Target, a DUF3240 family protein from Thiomicrorhabdus: MTAVILKLVIDEGVFAAVSDSLLVFEKTPVEFNTLSIRSYSNEHQLEGIKEQVAGYLGKVQIEIRTTQEAYKDILSFLKAHHPKLESDYWVVPVLDSGKL

Starting design, a minibinder of 77 residues: NPHSDSFQLVYSIYNRYMAEAYKYKTREAMEAYAEEFLEEARRRLRAFTDDEEALRTAERLAELAASKLVRLQEALN

A model of the two together, with the target as the first chain:
């Protein structure tokens, strides 16, 4: 079983550019969904606390249907085209998928 | 980095074209305008980098951006 969901959380302000780059990624087909989210943390370091700017500190979670073999290519592509992008990512296994 | 720099070049050109897009009131006029954008983007990309993968990917981005210009004016008509 190789199907996975690659999940990224990015600032809303850079989402359009990241979405465009995913749409032009050629090595594999990509399908992705997005969710508008608010992210919270209990970090206590003063230097690590980021100042929120009202109106666009919202986050977008991108969920990319891919494979365990391909997700690193997507990550490398995003790093190459958006070198200042700072995002945590994680990879979630897909037990089963299909079409009704 | 030719990959990210070529994307920034496409968006720089797109933003200039987007700023004047309100002047084009018919689909035919906007399609011609989008073709001007695409031709400029291709010309400037080829002058910008010899990296074949970066050029190919940025040209696909330019094509996507051109379609967004056309789609924008369909919403106005």
């Amino acid at each position: 079983m190789t199907a996975v969901i690659l999940k990224l959380v990015i600032d809303e302000g850079v989402f359009a550019a990241v979405s465009d780059s995913l749409l032009v990624f050629e090595k594999t087909p990509v399908e992705f969904n997005t969710l508008s989210i608010r992210s919270y943390s209990n970090e206590h370091q003063l230097e690590g606390i980021k100042e929120q700017v009202a109106g666009y500190l919202g986050k977008v979670q991108i969920e990319i249907r891919t494979t365990q073999e391909a997700y690193k290519d997507i990550l490398s592509f995003l790093k190459a085209h958006h070198p200042k992008l700072e995002s945590d990512y994680w990879v979630v296994p897909v037990l089963d998928s299909g079409k009704l | 980095n030719p990959h990210s720099d070529s994307f920034q070049l496409v968006y720089s050109i797109y933003n200039r074209y987007m700023a004047e897009a309100y002047k084009y009131k018919t689909r035919e006029a906007m399609e011609a305008y989008a073709e001007e954008f695409l031709e400029e983007a291709r010309r400037r990309l080829r002058a910008f980098t010899d990296d074949e993968e970066a050029l190919r990917t940025a040209e696909r981005l330019a094509e996507l951006a051109a379609s967004k210009l056309v789609r924008l004016q369909e919403a106005l008509n």

The site comprises the target's helical residues Ala16, Ala17, Asp20, Ser21, Leu23, Val24, Phe77, Ala80 and His81, together with Glu26, His82 and Pro83 in its loops. The binder meets it with its amino terminus and its first and third helices. All structures and binding effects described here are computed rather than measured, and may be mistaken. Each mutant is made from the incumbent, the best design so far, and compared with it.

## Mutant 1: positions 11 and 64

Changing the binder's Tyr11 to Phe and Leu64 to Tyr is predicted to impair binding severely. Tyr11, in the first helix, rests on the target's Ala17 and hydrogen-bonds to Asp20, while Leu64, in the third, lies against Asp20 and Leu23. The mutant has no reliable pose. Phenylalanine lacks the hydrogen-bonding hydroxyl, and tyrosine may be too bulky at 64, but the effects cannot be separated.

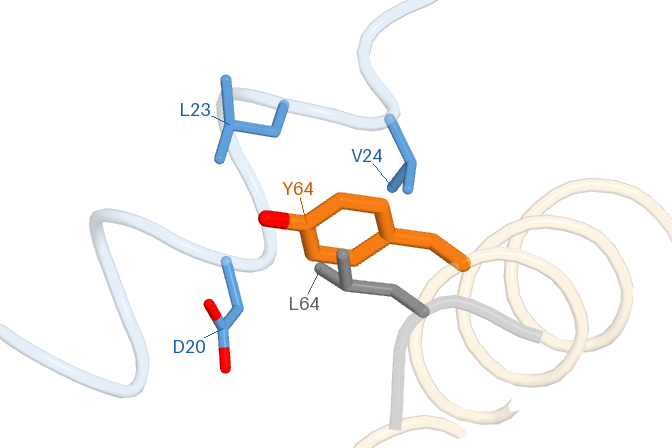
Leu64 to Tyr beside the target's Asp20, Leu23 and Val24, with the old side chain in gray, the new in orange and target residues in blue. Only one of the repeated predictions is pictured each time, with dashes for its possible hydrogen bonds; the text follows the consensus of the predictions, so the two can differ.

## Mutant 2: position 7

With Phe7 changed to Asp, the binder ranks far lower. The ring projects from the first helix onto the target's Ser21 and His81, and without it the model finds no convincing placement. Aspartate covers much less surface, and its charge is probably costly to bury.

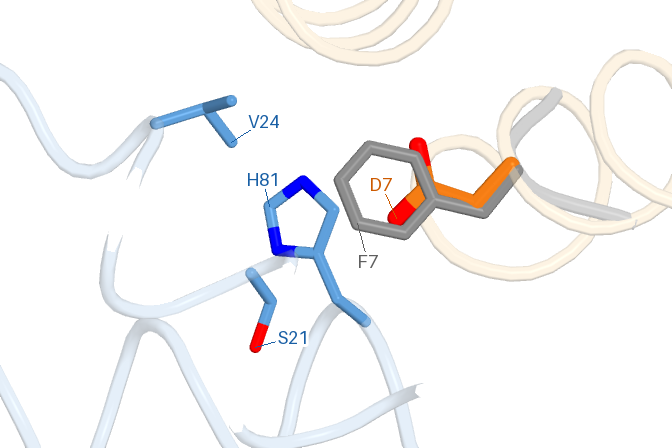
Phe7 to Asp, overlaid on the earlier pose near the target's Ser21, Val24 and His81.

## Mutant 3: position 7

Phe7 to Asn also scores far below the incumbent, and its docking is uncertain. Asparagine is about the size of aspartate but neutral, so charge alone cannot explain both results. The likelier cause is the loss of a broad nonpolar face against the target's Ser21 and His81.

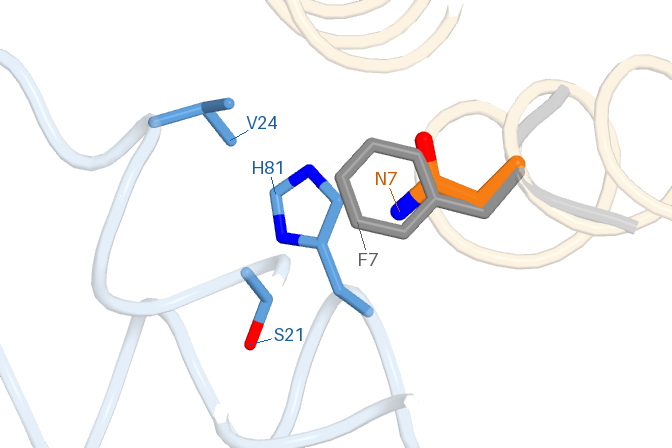
Phe7 to Asn, superimposed on the earlier pose with the target's Ser21, Val24 and His81.

## Mutant 4: position 61

Leu61 to Gln, in the third helix, is predicted to weaken binding greatly. Leucine packs against the target's Asp20, whereas glutamine yields no dependable complex. Although an amide could hydrogen-bond to aspartate, this position appears to be better served by a compact hydrocarbon side chain.

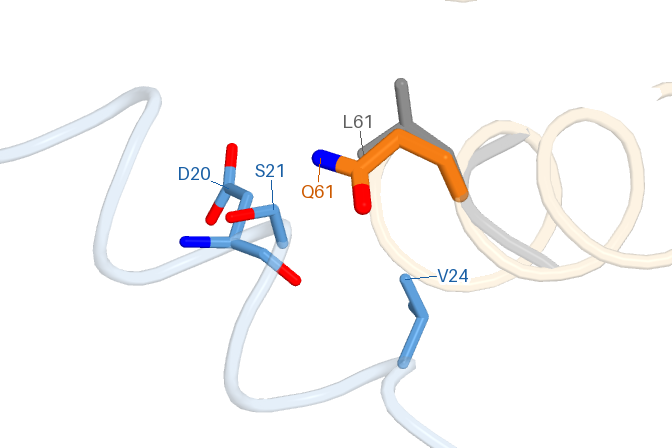
Leu61 to Gln, laid onto the earlier pose beside the target's Asp20, Ser21 and Val24.

## Mutant 5: position 4

A binder with Ser4 changed to Thr is predicted to bind much worse. Serine sits near the start of the first helix, against the target's His81 and Pro83, and the mutant cannot be placed with confidence. Threonine keeps the hydroxyl but adds a methyl branch, which suggests that there is little spare room here.

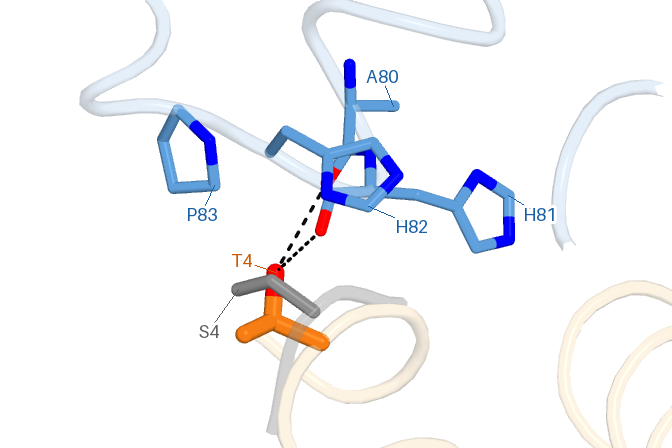
Ser4 to Thr among the target's Ala80, His81, His82 and Pro83.

## Mutant 6: positions 1 and 64

Asn1 to Thr, combined with Leu64 to Glu, ranks far lower. The terminal Asn1 hydrogen-bonds to the backbone of the target's Ala80, and Leu64 covers Asp20 and Leu23. No trustworthy pose remains. Glutamate could be repelled by Asp20, and threonine might not reach Ala80, so either change may be responsible.

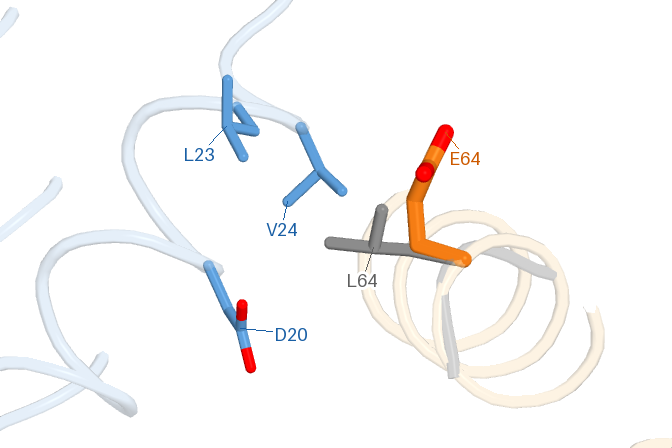
Leu64 to Glu, overlaid on the earlier pose near the target's Asp20, Leu23 and Val24.

## Mutant 7: positions 4 and 64

Together, Ser4 to Asp and Leu64 to Trp are predicted to impair binding sharply. The binding mode becomes uncertain, and with it the contacts of position 4 with the target's His81 and Pro83 and of position 64 with Asp20 and Leu23. Both side chains grow, making crowding plausible at either place.

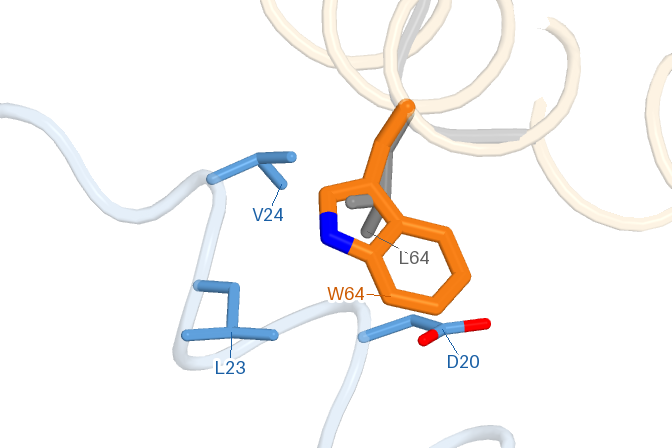
Leu64 to Trp, superimposed on the earlier pose with the target's Asp20, Leu23 and Val24.

## Mutant 8: position 61

The binder carrying Leu61 to Phe scores far below the incumbent. Where leucine fits against the target's Asp20, the ring gives no well-defined arrangement. Since polar glutamine and nonpolar phenylalanine both fare badly, the position seems to depend on leucine's size and shape as well as its hydrophobicity.

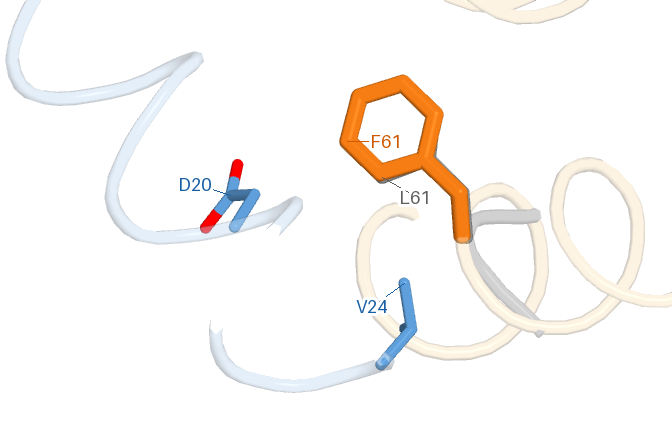
Leu61 to Phe next to the target's Asp20 and Val24.

## Mutant 9: position 60

Arg60 to Lys leaves predicted binding about the same. From the third helix, arginine lies along the target's Val24 and Glu26, forms a salt bridge with Glu26 and hydrogen-bonds to the Val24 backbone. Lysine keeps the packing and the salt bridge but loses the hydrogen bond, which therefore looks dispensable when a long, positive side chain remains. With no gain, Arg60 stays.

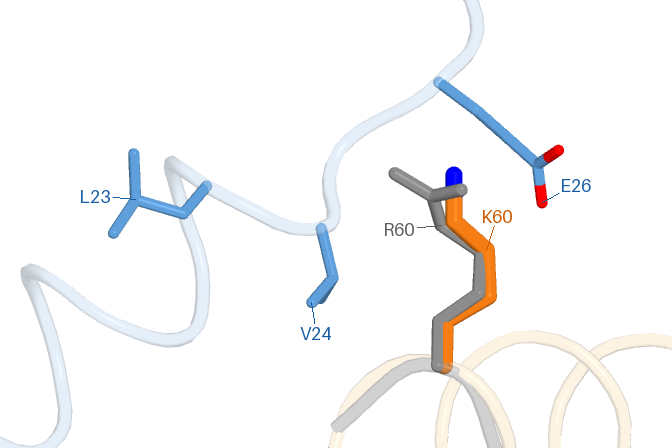
Arg60 to Lys beside the target's Leu23, Val24 and Glu26.

## Mutant 10: position 50

Asp50 to Ser is predicted to improve binding. The residue lies in a binder loop, and neither side chain makes lasting contact with the target, so the contacts do not explain the gain. An effect on the loop or on overall charge is possible. This mutant becomes the incumbent, and Ser50 is carried forward.

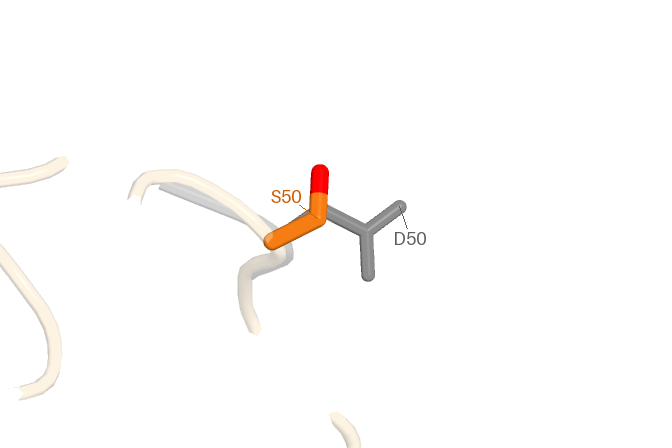
Asp50 to Ser, with no target residue near enough to be drawn.

## Mutant 11: positions 57 and 60

Changing Thr57 to Val and Arg60 to Asn produces a design that ranks far below the new incumbent and docks unreliably. Thr57, in the third helix, touches the target's Phe77 and His81, and valine resembles it in shape but has no hydroxyl. Asparagine is short and neutral, and cannot replace the salt bridge from Arg60 to the target's Glu26. Either loss could matter.

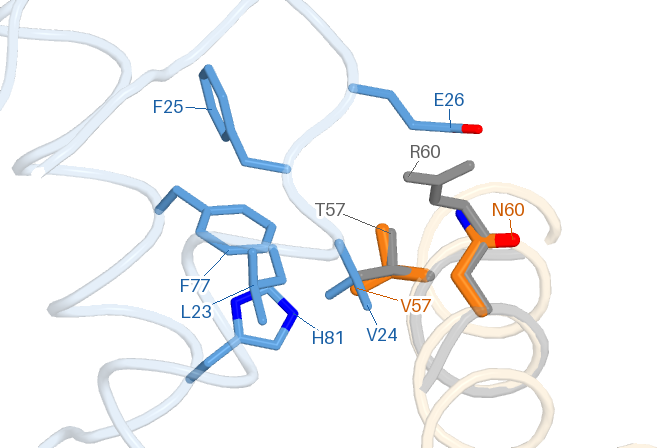
Thr57 to Val and Arg60 to Asn, laid onto the earlier pose with the target's Leu23, Val24, Phe25, Glu26, Phe77 and His81.

## Mutant 12: positions 7 and 60

Phe7 to Leu with Arg60 to Glu is predicted to bind far worse. Leucine offers the target's Ser21 and His81 less surface than the ring does, and glutamate puts a negative charge where arginine pairs with the target's Glu26. The model settles on no credible complex. Both explanations agree with earlier mutants, but neither is isolated here.

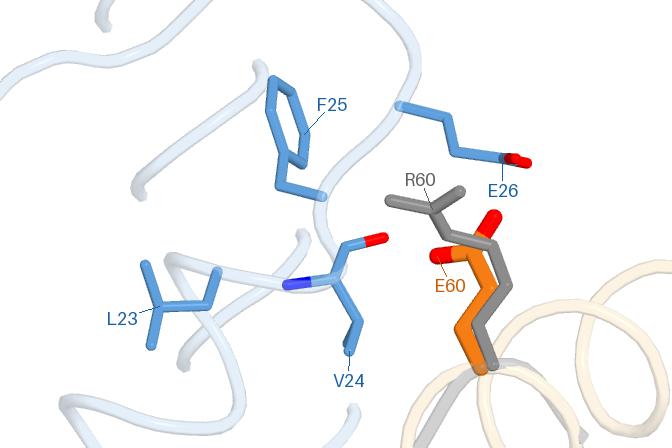
Arg60 to Glu, overlaid on the earlier pose near the target's Leu23, Val24, Phe25 and Glu26.

## Mutant 13: positions 7 and 57

The pairing of Phe7 to Trp and Thr57 to Val is predicted to weaken binding markedly, leaving the pose in doubt. Both original residues contact the target's His81, with Phe7 also on Ser21 and Thr57 on Phe77. Tryptophan may be too large despite being aromatic. However, Val57 also appears in the poorly ranked mutant 11 and could contribute in both.

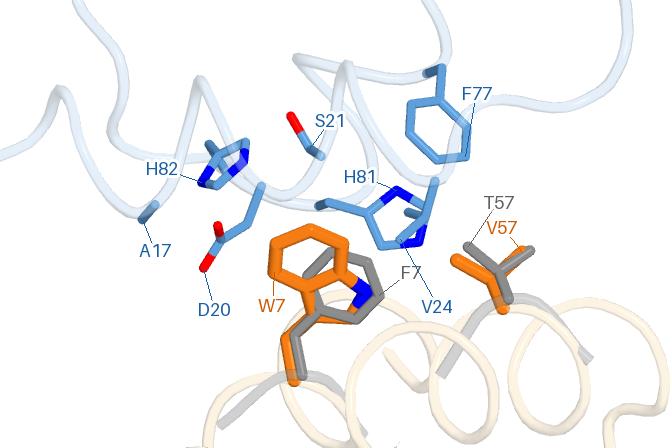
Phe7 to Trp and Thr57 to Val among the target's Ala17, Asp20, Ser21, Val24, Phe77, His81 and His82.

## Mutant 14: positions 1 and 64

When Asn1 changes to Ser and Leu64 to Ile, the design scores far below the incumbent. In the incumbent, Asn1 bonds to the backbone of the target's Ala80, and Leu64 reaches Val24 as well as Asp20 and Leu23. The mutant lacks a reliable placement. Serine may be too short, or isoleucine, which branches closer to the backbone, may fit less well.

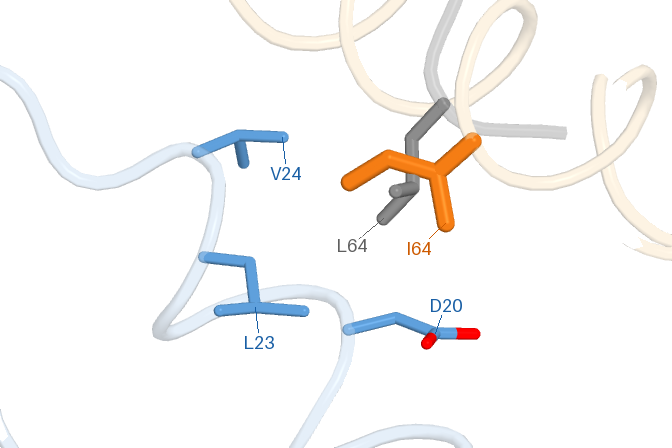
Leu64 to Ile against the target's Asp20, Leu23 and Val24.

## Mutant 15: position 3

His3 to Lys, in the first helix, ranks far lower. Lysine lies against the target's Ala80 and His81 just as histidine does, but the binder shifts and its Leu64 loses contact with the target's Val24. The cost may thus come from altered seating of the whole binder rather than from the local contacts.

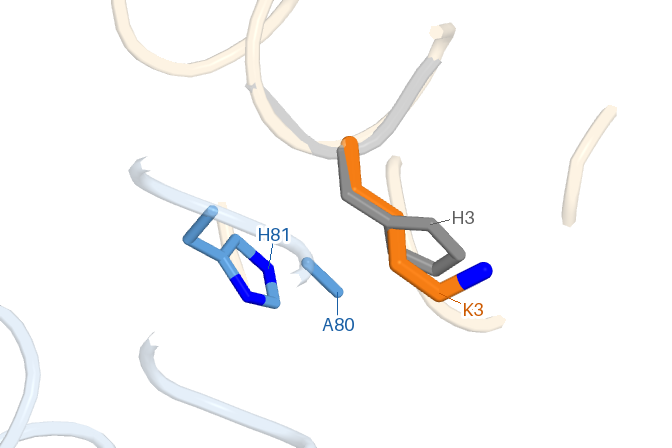
His3 to Lys beside the target's Ala80 and His81.

## Mutant 16: positions 3 and 65

His3 to Lys together with Ala65 to Leu is predicted to strengthen binding. Lys3 again rests on the target's Ala80 and His81. In the third helix, Ala65 has no persistent target contact, and leucine only grazes Asp20.

Because Lys3 alone ranks far lower, Leu65 makes the difference in this background. Its faint contact hardly explains that, although it may steady the third helix, where Leu64 retains its contact with the target's Val24. Leu65 is untested without Lys3. Both changes are kept.

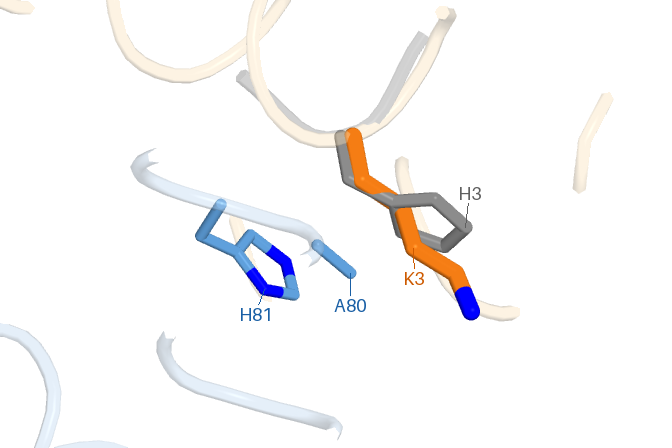
His3 to Lys, shown with the target's Ala80 and His81.

## The final design and the target's preferences

Mutant 16 is the best design overall: NPKSDSFQLVYSIYNRYMAEAYKYKTREAMEAYAEEFLEEARRRLRAFTSDEEALRTAERLAELLASKLVRLQEALN

It carries His3 to Lys, Asp50 to Ser and Ala65 to Leu, and ranks far above the starting design. Its confidently predicted interface preserves the original contacts, and adds Leu64 against the target's Val24 and a salt bridge from the binder's Arg56 to the target's Glu26.

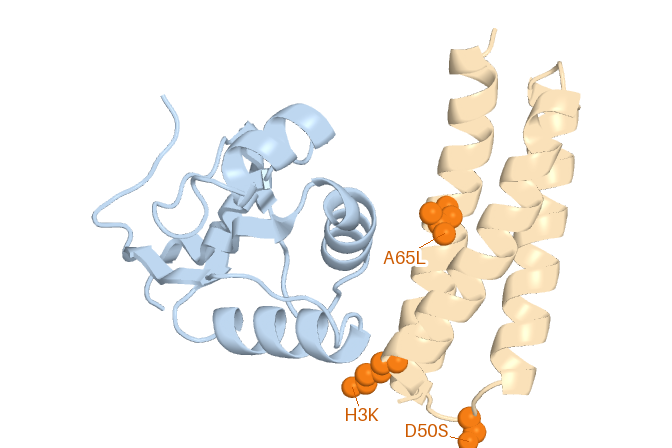
The final complex, with the target in pale blue, the binder in pale orange and side chains that differ from the start as orange spheres.

The predictions favor a closely fitted core: phenylalanine at binder position 7 against the target's Ser21 and His81, leucine at 61 against Asp20, and a small serine at 4 against His81 and Pro83. They also favor a long, positive side chain at 60, where arginine and lysine serve about equally opposite the target's Glu26.

The binder's Asn1, Tyr11, Thr57 and Leu64 are worth keeping for their hydrogen bonds and packing, though they are changed only in pairs and their individual importance is uncertain. Its Lys68, which forms a salt bridge with the target's Asp20, and its Arg56 are untested.

The predictions disfavor small polar residues at 7, an amide or a ring at 61, added bulk at 4, and lysine at 3 without leucine at 65. Acidic side chains facing the target's Asp20 or Glu26 are probably best avoided too. The predicted gains come from leaving the core intact and changing its surroundings, with serine in the loop at 50 and leucine at 65 accompanied by lysine at 3.